A binder for the catalytic subunit of bacterial molybdopterin synthase faces a mixed surface. At this site, aromatic and aliphatic side chains lie beside acidic and basic ones, and covering any of them means replacing their contacts with water.

Target sequence: MIEIVSEKIDITKILQSVEDNSAGGIDMFIGTTRDNSKGKSVLRLEYEAYIPMALKKMNEIAGEAKTRWNIKKISLVHRIGKVEIGEASIVIAVSSPHRKEAFEACRYAIDTLKKIVPIWKKEFFEDGEVWVDAREEKILS

Starting minibinder, 66 residues: MTLEEKKEIAKFVFESLWEAKEGVQELIDDKDSEELEYVHADLFPIIRAFKSYLKKNGLLDEELNQ

The two are predicted to dock like this:
Amino acid sequence: MIEIVSEKIDITKILQSVEDNSAGGIDMFIGTTRDNSKGKSVLRLEYEAYIPMALKKMNEIAGEAKTRWNIKKISLVHRIGKVEIGEASIVIAVSSPHRKEAFEACRYAIDTLKKIVPIWKKEFFEDGEVWVDAREEKILS
Amino acid sequence: MTLEEKKEIAKFVFESLWEAKEGVQELIDDKDSEELEYVHADLFPIIRAFKSYLKKNGLLDEELNQ
């Protein structure tokens, strides 16, 4: 299952999507929204994506993971739009015969997604402030 | 120029910019470079500004999971 969704991620559906009777383990990464960033309280996040290319890149990650590791199934689901505190923005699930391959493939998938997938975020802080992820974040360099 | 022609150009430009950013990352992964880190960091707001323009002007395809 490779999806971009605009609503709350259904974690149970994702877990079921990687179930396999020949798998001895499932590993899942859940990226949740924290209430702080850079010493400030975060009220919520908003994710944007270039969707056709993001889906293409996520499918390539899944394909490479299957090539490099003996896994059974892999799912990658990213949320776009508004994400509330404590809600998941990304869920990755991997099933494999043995746990090592699931851990390694899951780690690969999240690390690569953050590098190459055209998805980015805006953080919203106290007092109604709006952070634009692109131009205004360059102030730290 | 038609709307469809504009959308095709917009898609090509966005994808080209994103692939260029990935190419810069590949060079950084091969050998660390402060200069390339600046290039990579500067490409992101440019790409995001271009996508924002496309959205405001009805030039994006925003279909989910299709």

All structures and outcomes described here were computed from models of the interface, and none was measured. Each candidate was made from the best design so far, called the template, and compared with it. Substitutions were carried forward only where stated.

## Candidate 1: positions 14, 64 and 65

The substitutions were F to D at position 14, L to F at 64 and N to V at 65. In the binder's first helix, F14 had nestled among target Y50, M53, P118 and W120. In its terminal loop, L64 had touched target I51, while N65 had no regular partner.

Together they greatly weakened predicted binding. The candidate could not be placed reliably on the target, so its contacts were unknown. Putting a charge into a nonpolar cluster was the likeliest cause, though it was not tested alone.

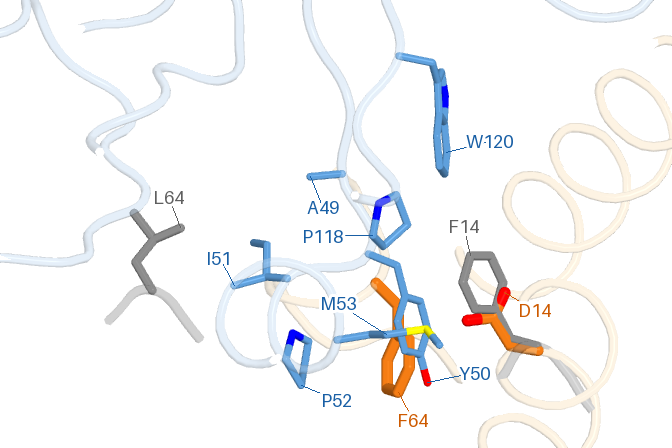
F to D at 14 and L to F at 64, overlaid on the template's pose near target Y50, I51 and W120, with old side chains gray, new ones orange and target residues blue. In every panel, a dashed line is a polar contact in that particular model; the discussion ignores those that don't recur across predictions.

## Candidate 2: position 22

E to I at position 22 replaced a first-helix glutamate that had formed a salt bridge with target K57 and rested against target I116.

In this variant, the modelled interaction was greatly strengthened. Isoleucine kept the I116 contact without the bridge, and binder Q25 now met target K115. A branched hydrocarbon probably suited I116 better than a carboxylate, which is costly to shield from water. This became the template.

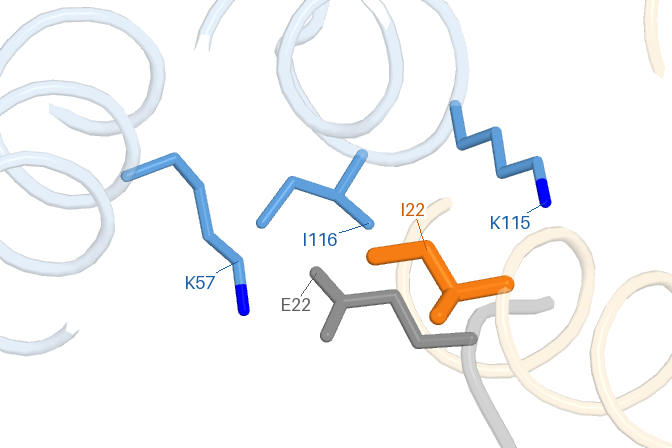
E to I at 22, with target K57, K115 and I116.

## Candidate 3: position 51

K to F at position 51 altered the second helix. The lysine had lain against target E48 and W120, pairing with the charge of E48 and hydrogen bonding to the backbone of target A49.

The computed verdict was improved binding. Phenylalanine spread across target E48, A49, Y50 and W120, while binder R48 and K55 formed salt bridges to E48. The ring apparently added nonpolar coverage while its neighbours took over the charge pairing. It was carried forward.

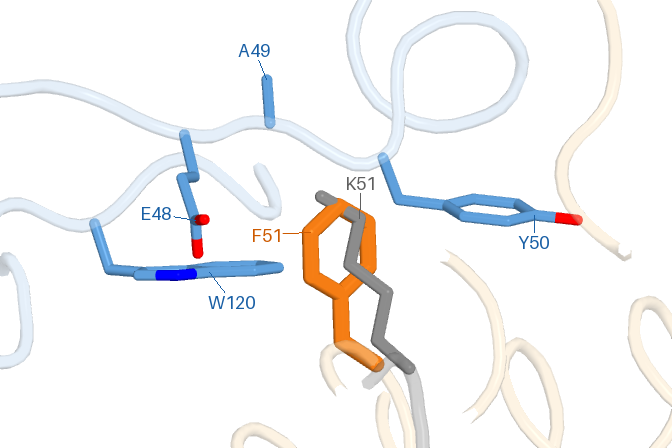
K to F at 51, with target E48, A49, Y50 and W120.

## Candidate 4: position 44

F to Y at position 44 added a hydroxyl to a second-helix ring that had contacted target W120, W131, V132 and D133.

This sharply weakened predicted binding. Tyrosine hydrogen bonded to the V132 backbone but lost W131, and binder Q25 lost target K115. Accommodating the hydroxyl may have displaced the ring, at a cost the new bond could not repay.

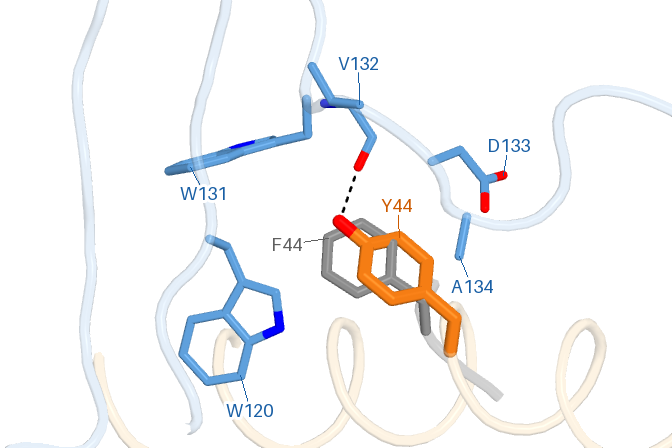
F to Y at 44, with target W120, W131, V132 and D133.

## Candidate 5: positions 19, 25 and 37

This candidate combined E to Y at position 19, Q to D at 25 and E to K at 37. Binder E19 had touched target M53 and paired with K57, Q25 had met target K115 and R135, and E37 had paired with target R135 and touched K138.

In this variant, the modelled interaction was weakened. Y19 kept both partners but offered K57 a hydrogen bond in place of a salt bridge, and K37 disengaged. D25 and binder D29 paired with R135, though D25 also approached the negative target D133. Lost bridges and repulsion could both have contributed.

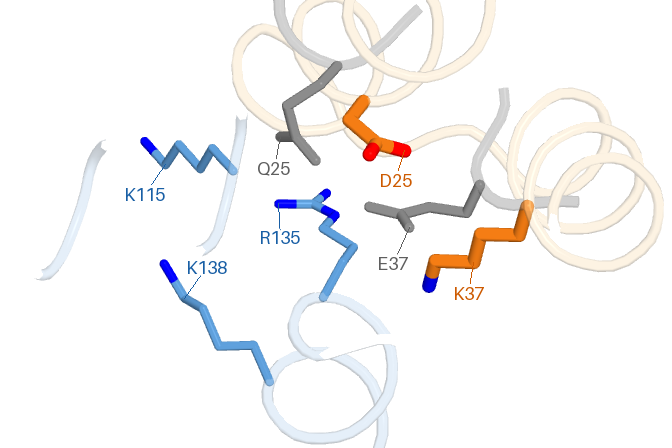
Q to D at 25 and E to K at 37, with target K115, R135 and K138.

## Candidate 6: position 64

L to I at position 64 reshaped the loop residue that had touched target I51.

The computed verdict was essentially unchanged binding. Isoleucine made no lasting contact, while binder E37 gained a salt bridge to target K138. Either the loop contact mattered little or the bridge offset its loss.

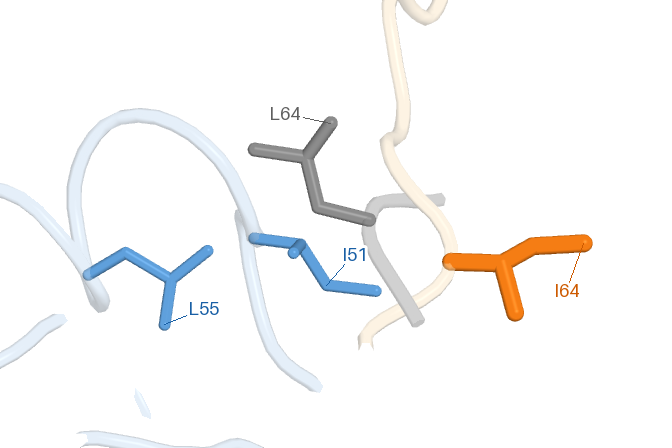
L to I at 64, with target I51 and L55.

## Candidate 7: positions 18, 21 and 37

Next came W to I at position 18, K to H at 21 and E to Q at 37. First-helix W18 had spanned target M53, I116, V117, P118 and W120, hydrogen bonding to the I116 backbone. Binder K21 and E37 had paired with target D133 and R135, respectively.

The combination weakened predicted binding. I18 reached only M53 and P118, H21 hydrogen bonded to D133, and Q37 merely grazed R135. Binder F14 also lost M53 and P118. New contacts elsewhere apparently could not make up for the missing indole and salt bridges.

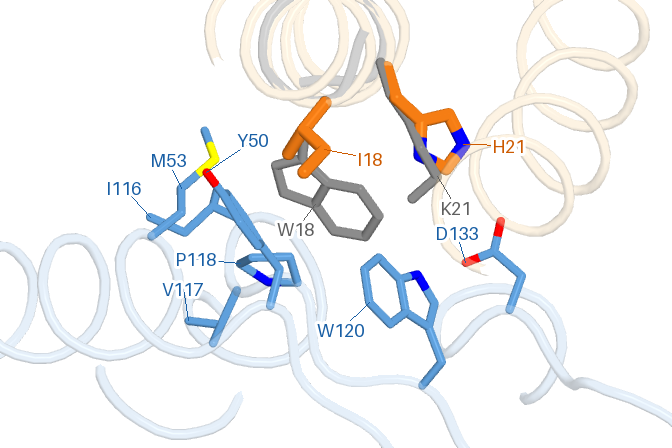
W to I at 18 and K to H at 21, with target M53, I116, P118, W120 and D133.

## Candidate 8: positions 8, 22 and 54

The substitutions were E to K at position 8, I to V at 22 and L to M at 54. Of the old residues, only I22 had a consistent partner, target I116.

In this variant, the modelled interaction was roughly preserved. Valine still met I116, M54 reached target Y50, and K8 stayed out of contact. A smaller branched hydrocarbon seemed adequate at 22, although M54 may have compensated.

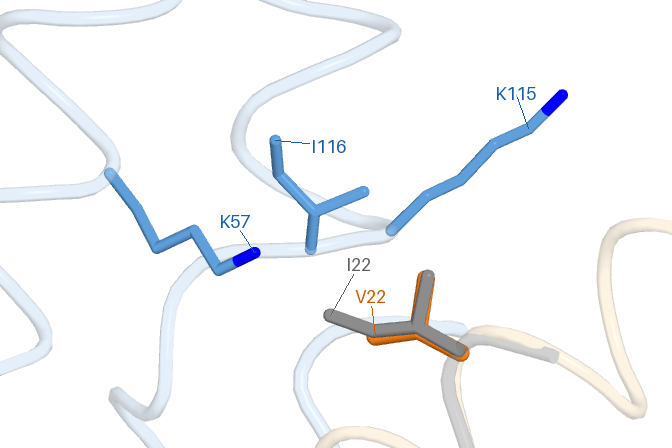
I to V at 22, with target K57, K115 and I116.

## Candidate 9: position 61

D to L at position 61 removed a charge from the loop, where aspartate had leaned on target P52.

The computed verdict was little change in binding. Leucine only brushed target Y50 and P52, probably burying too little surface to benefit from its hydrophobicity.

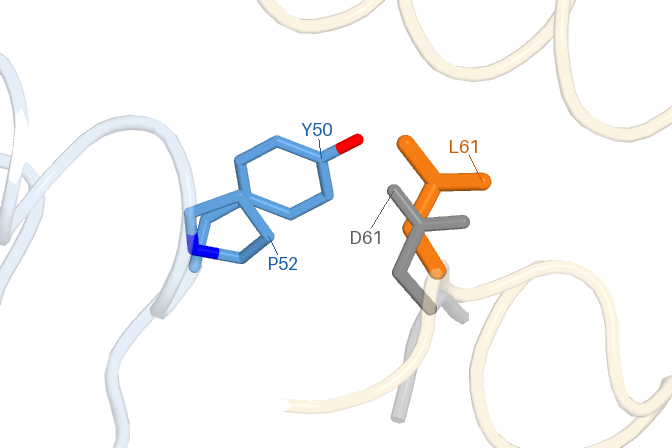
D to L at 61, with target Y50 and P52.

## Candidate 10: position 19

E to K at position 19 reversed the charge of a first-helix residue that had touched target M53 and paired with target K57.

The reversal greatly weakened predicted binding. Lysine held neither partner, probably because K57 now repelled it. Unlike the bridge from binder position 22, this one appeared hard to spare.

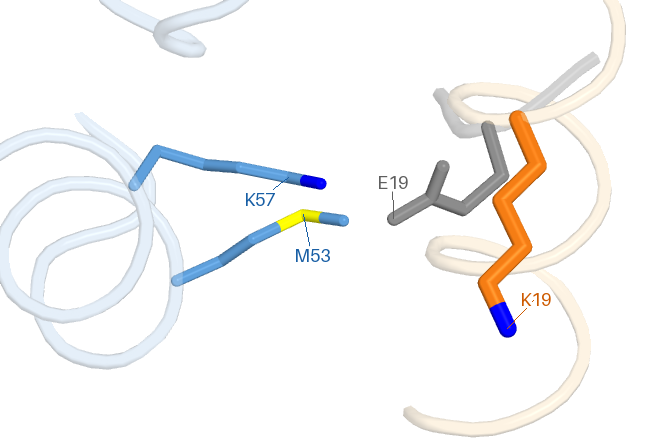
E to K at 19, with target M53 and K57.

## Candidate 11: position 61

D to E at position 61 lengthened the acidic loop residue that had rested on target P52.

In this variant, the modelled interaction stayed about the same. Glutamate kept that contact, which, like the leucine result, suggested a tolerant edge position.

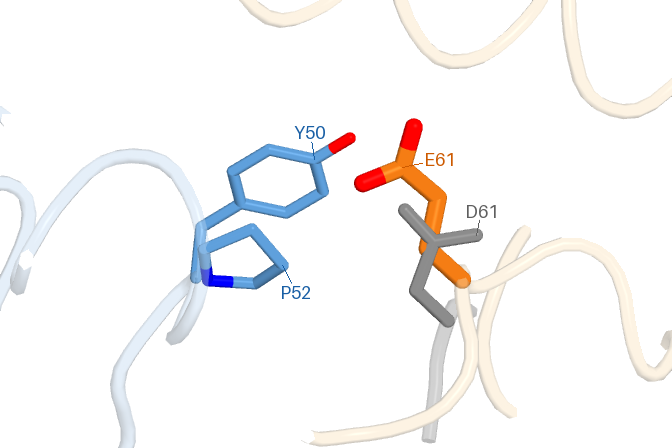
D to E at 61, with target Y50 and P52.

## Candidate 12: positions 25, 48 and 51

This candidate carried Q to F at position 25, R to D at 48 and F to R at 51. Binder Q25 had met target K115 and R135. Binder R48 had paired with target E48 and lain along W120 and W131, while F51 had covered target E48, A49, Y50 and W120.

The computed verdict was reduced binding. The binder shifted, with F25 against target K115 and I116, D48 hydrogen bonding to W120, and R51 touching W120 and pairing with E48. Binder F14 lost target M53 and P118, and binder K21 lost target D133. The cost probably reflected this wider rearrangement and could not be assigned to one substitution.

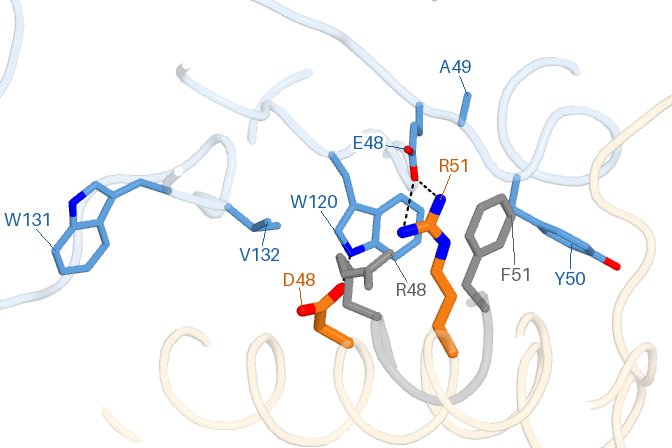
F to R at 51 and R to D at 48, with target E48, Y50, W120 and W131.

## Candidate 13: positions 25, 35 and 55

Here the substitutions were Q to G at position 25, E to Q at 35 and K to R at 55. Q25 had touched target K115 and hydrogen bonded to target R135, E35 had no regular partner, and K55 had paired with target E48.

Together they strengthened predicted binding. The G25 backbone hydrogen bonded to R135, which exchanged its salt bridge to binder E37 for one to binder D29. R55 kept the E48 bridge and also lay against that residue, while Q35 remained free. Glycine may have made room for R135, and arginine may have covered E48 better, but neither was isolated. All three entered the template.

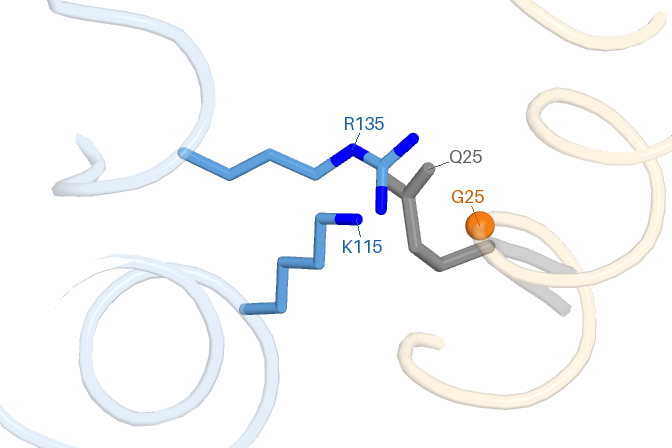
Q to G at 25, with target K115 and R135.

## Candidate 14: positions 29, 40 and 44

D to G at position 29 accompanied H to W at 40 and F to M at 44. D29 had bridged target K115 and R135, H40 had touched R135, and F44 had covered target W120, W131, V132 and D133.

In this variant, the modelled interaction was weakened. G29 and W40 made no lasting contacts, M44 retained only W120, and binder G25 lost its bond to R135. Both the disrupted polar network and the missing ring at 44 were plausible causes.

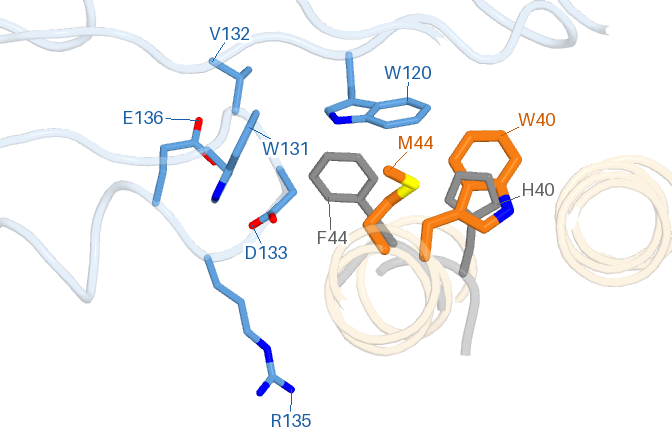
F to M at 44 and H to W at 40, with target W120, W131 and R135.

## Candidate 15: position 15

E to Y at position 15 replaced a first-helix glutamate that had rested against target M53.

The computed verdict was reduced binding. Tyrosine kept M53 and added target Y50, so the contacts did not explain the loss.

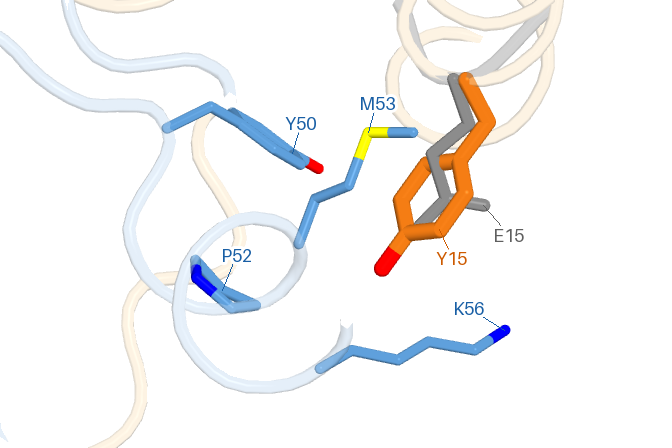
E to Y at 15, with target Y50, P52, M53 and K56.

## Candidate 16: position 14

F to K at position 14 replaced the ring seated among target Y50, M53, P118 and W120.

This severely weakened predicted binding. Lysine retained only Y50, and binder D61 lost target P52, although binder H40 gained target E136. A flexible, charged chain probably could not fill this nonpolar site, consistent with the earlier candidate carrying aspartate there.

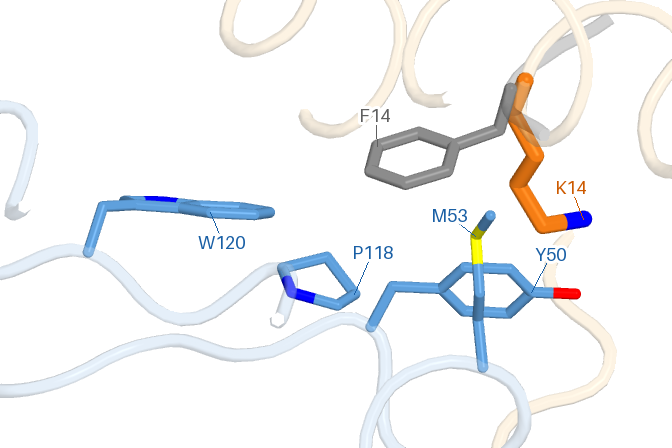
F to K at 14, with target Y50, M53, P118 and W120.

## Candidate 17: positions 11, 14 and 44

This candidate joined K to I at position 11, F to Q at 14 and F to L at 44. K11 had skimmed target Y50. Both phenylalanines had met target W120, with F14 also reaching Y50, M53 and P118, and F44 reaching W131, V132 and D133.

In this variant, the modelled interaction was much weakened. I11 still only skimmed Y50, Q14 held Y50 alone, and L44 kept just W120 and W131. Binder D29 lost its salt bridges, and H40 lost target R135. Removing the two rings probably loosened the fit, though their shares were unresolved.

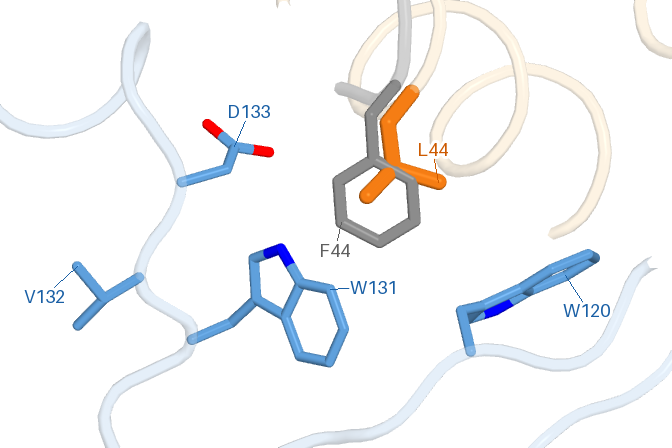
F to L at 44, with target W120, W131, V132 and D133.

## Candidate 18: positions 22, 41 and 55

I to S at position 22 came with A to R at 41 and R to K at 55. I22 had pressed against target I116, A41 had grazed target E136, and R55 had lain along target E48 in a salt bridge.

The computed verdict was reduced binding. Serine scarcely reached target K115 and I116, R41 found no stable partner, and K55 kept only the bridge. Poorer packing at 22 and 55 was a reasonable inference.

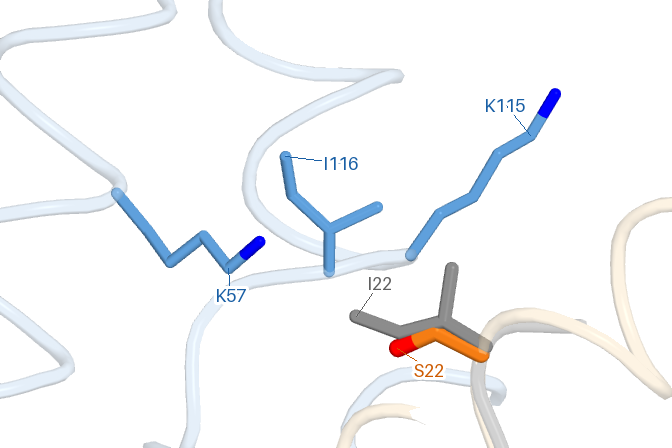
I to S at 22, with target K57, K115 and I116.

## What the predictions favored

Candidate 13 was the best overall, with a confidently modelled interface and far better predicted binding than the start. It carried E to I at position 22, Q to G at 25, E to Q at 35, K to F at 51 and K to R at 55.

Final sequence: MTLEEKKEIAKFVFESLWEAKIGVGELIDDKDSEQLEYVHADLFPIIRAFFSYLRKNGLLDEELNQ

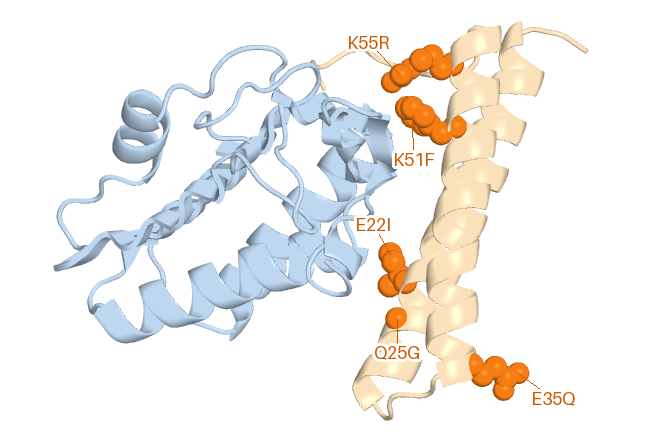
The final complex, with the target pale blue, the binder pale orange and side chains that differ from the start as orange spheres.

The predictions favored an aromatic core of binder F14, W18, F44 and F51 around target W120, extending to target Y50, M53, P118 and W131. Beside it, binder position 22 was best served by a branched hydrocarbon against target I116. Around this core, the best design matched charges: binder E19 with target K57, K21 with target D133, D29 with target K115 and R135, and R48 and R55 with target E48. Of these residues only E19 was tested alone, and the support for W18 and for glycine at 25 likewise came from combined substitutions.

The models disfavored charged or polar residues at binder position 14, a positive charge at 19, and tyrosine at 15 or 44. Candidates with aliphatic residues at 18 or 44 also fell behind, while loop positions 61 and 64 tolerated the single substitutions tried. Overall, the predictions favored keeping the rings closely fitted and the surrounding charges paired, even when a substitution offered an extra hydrogen bond.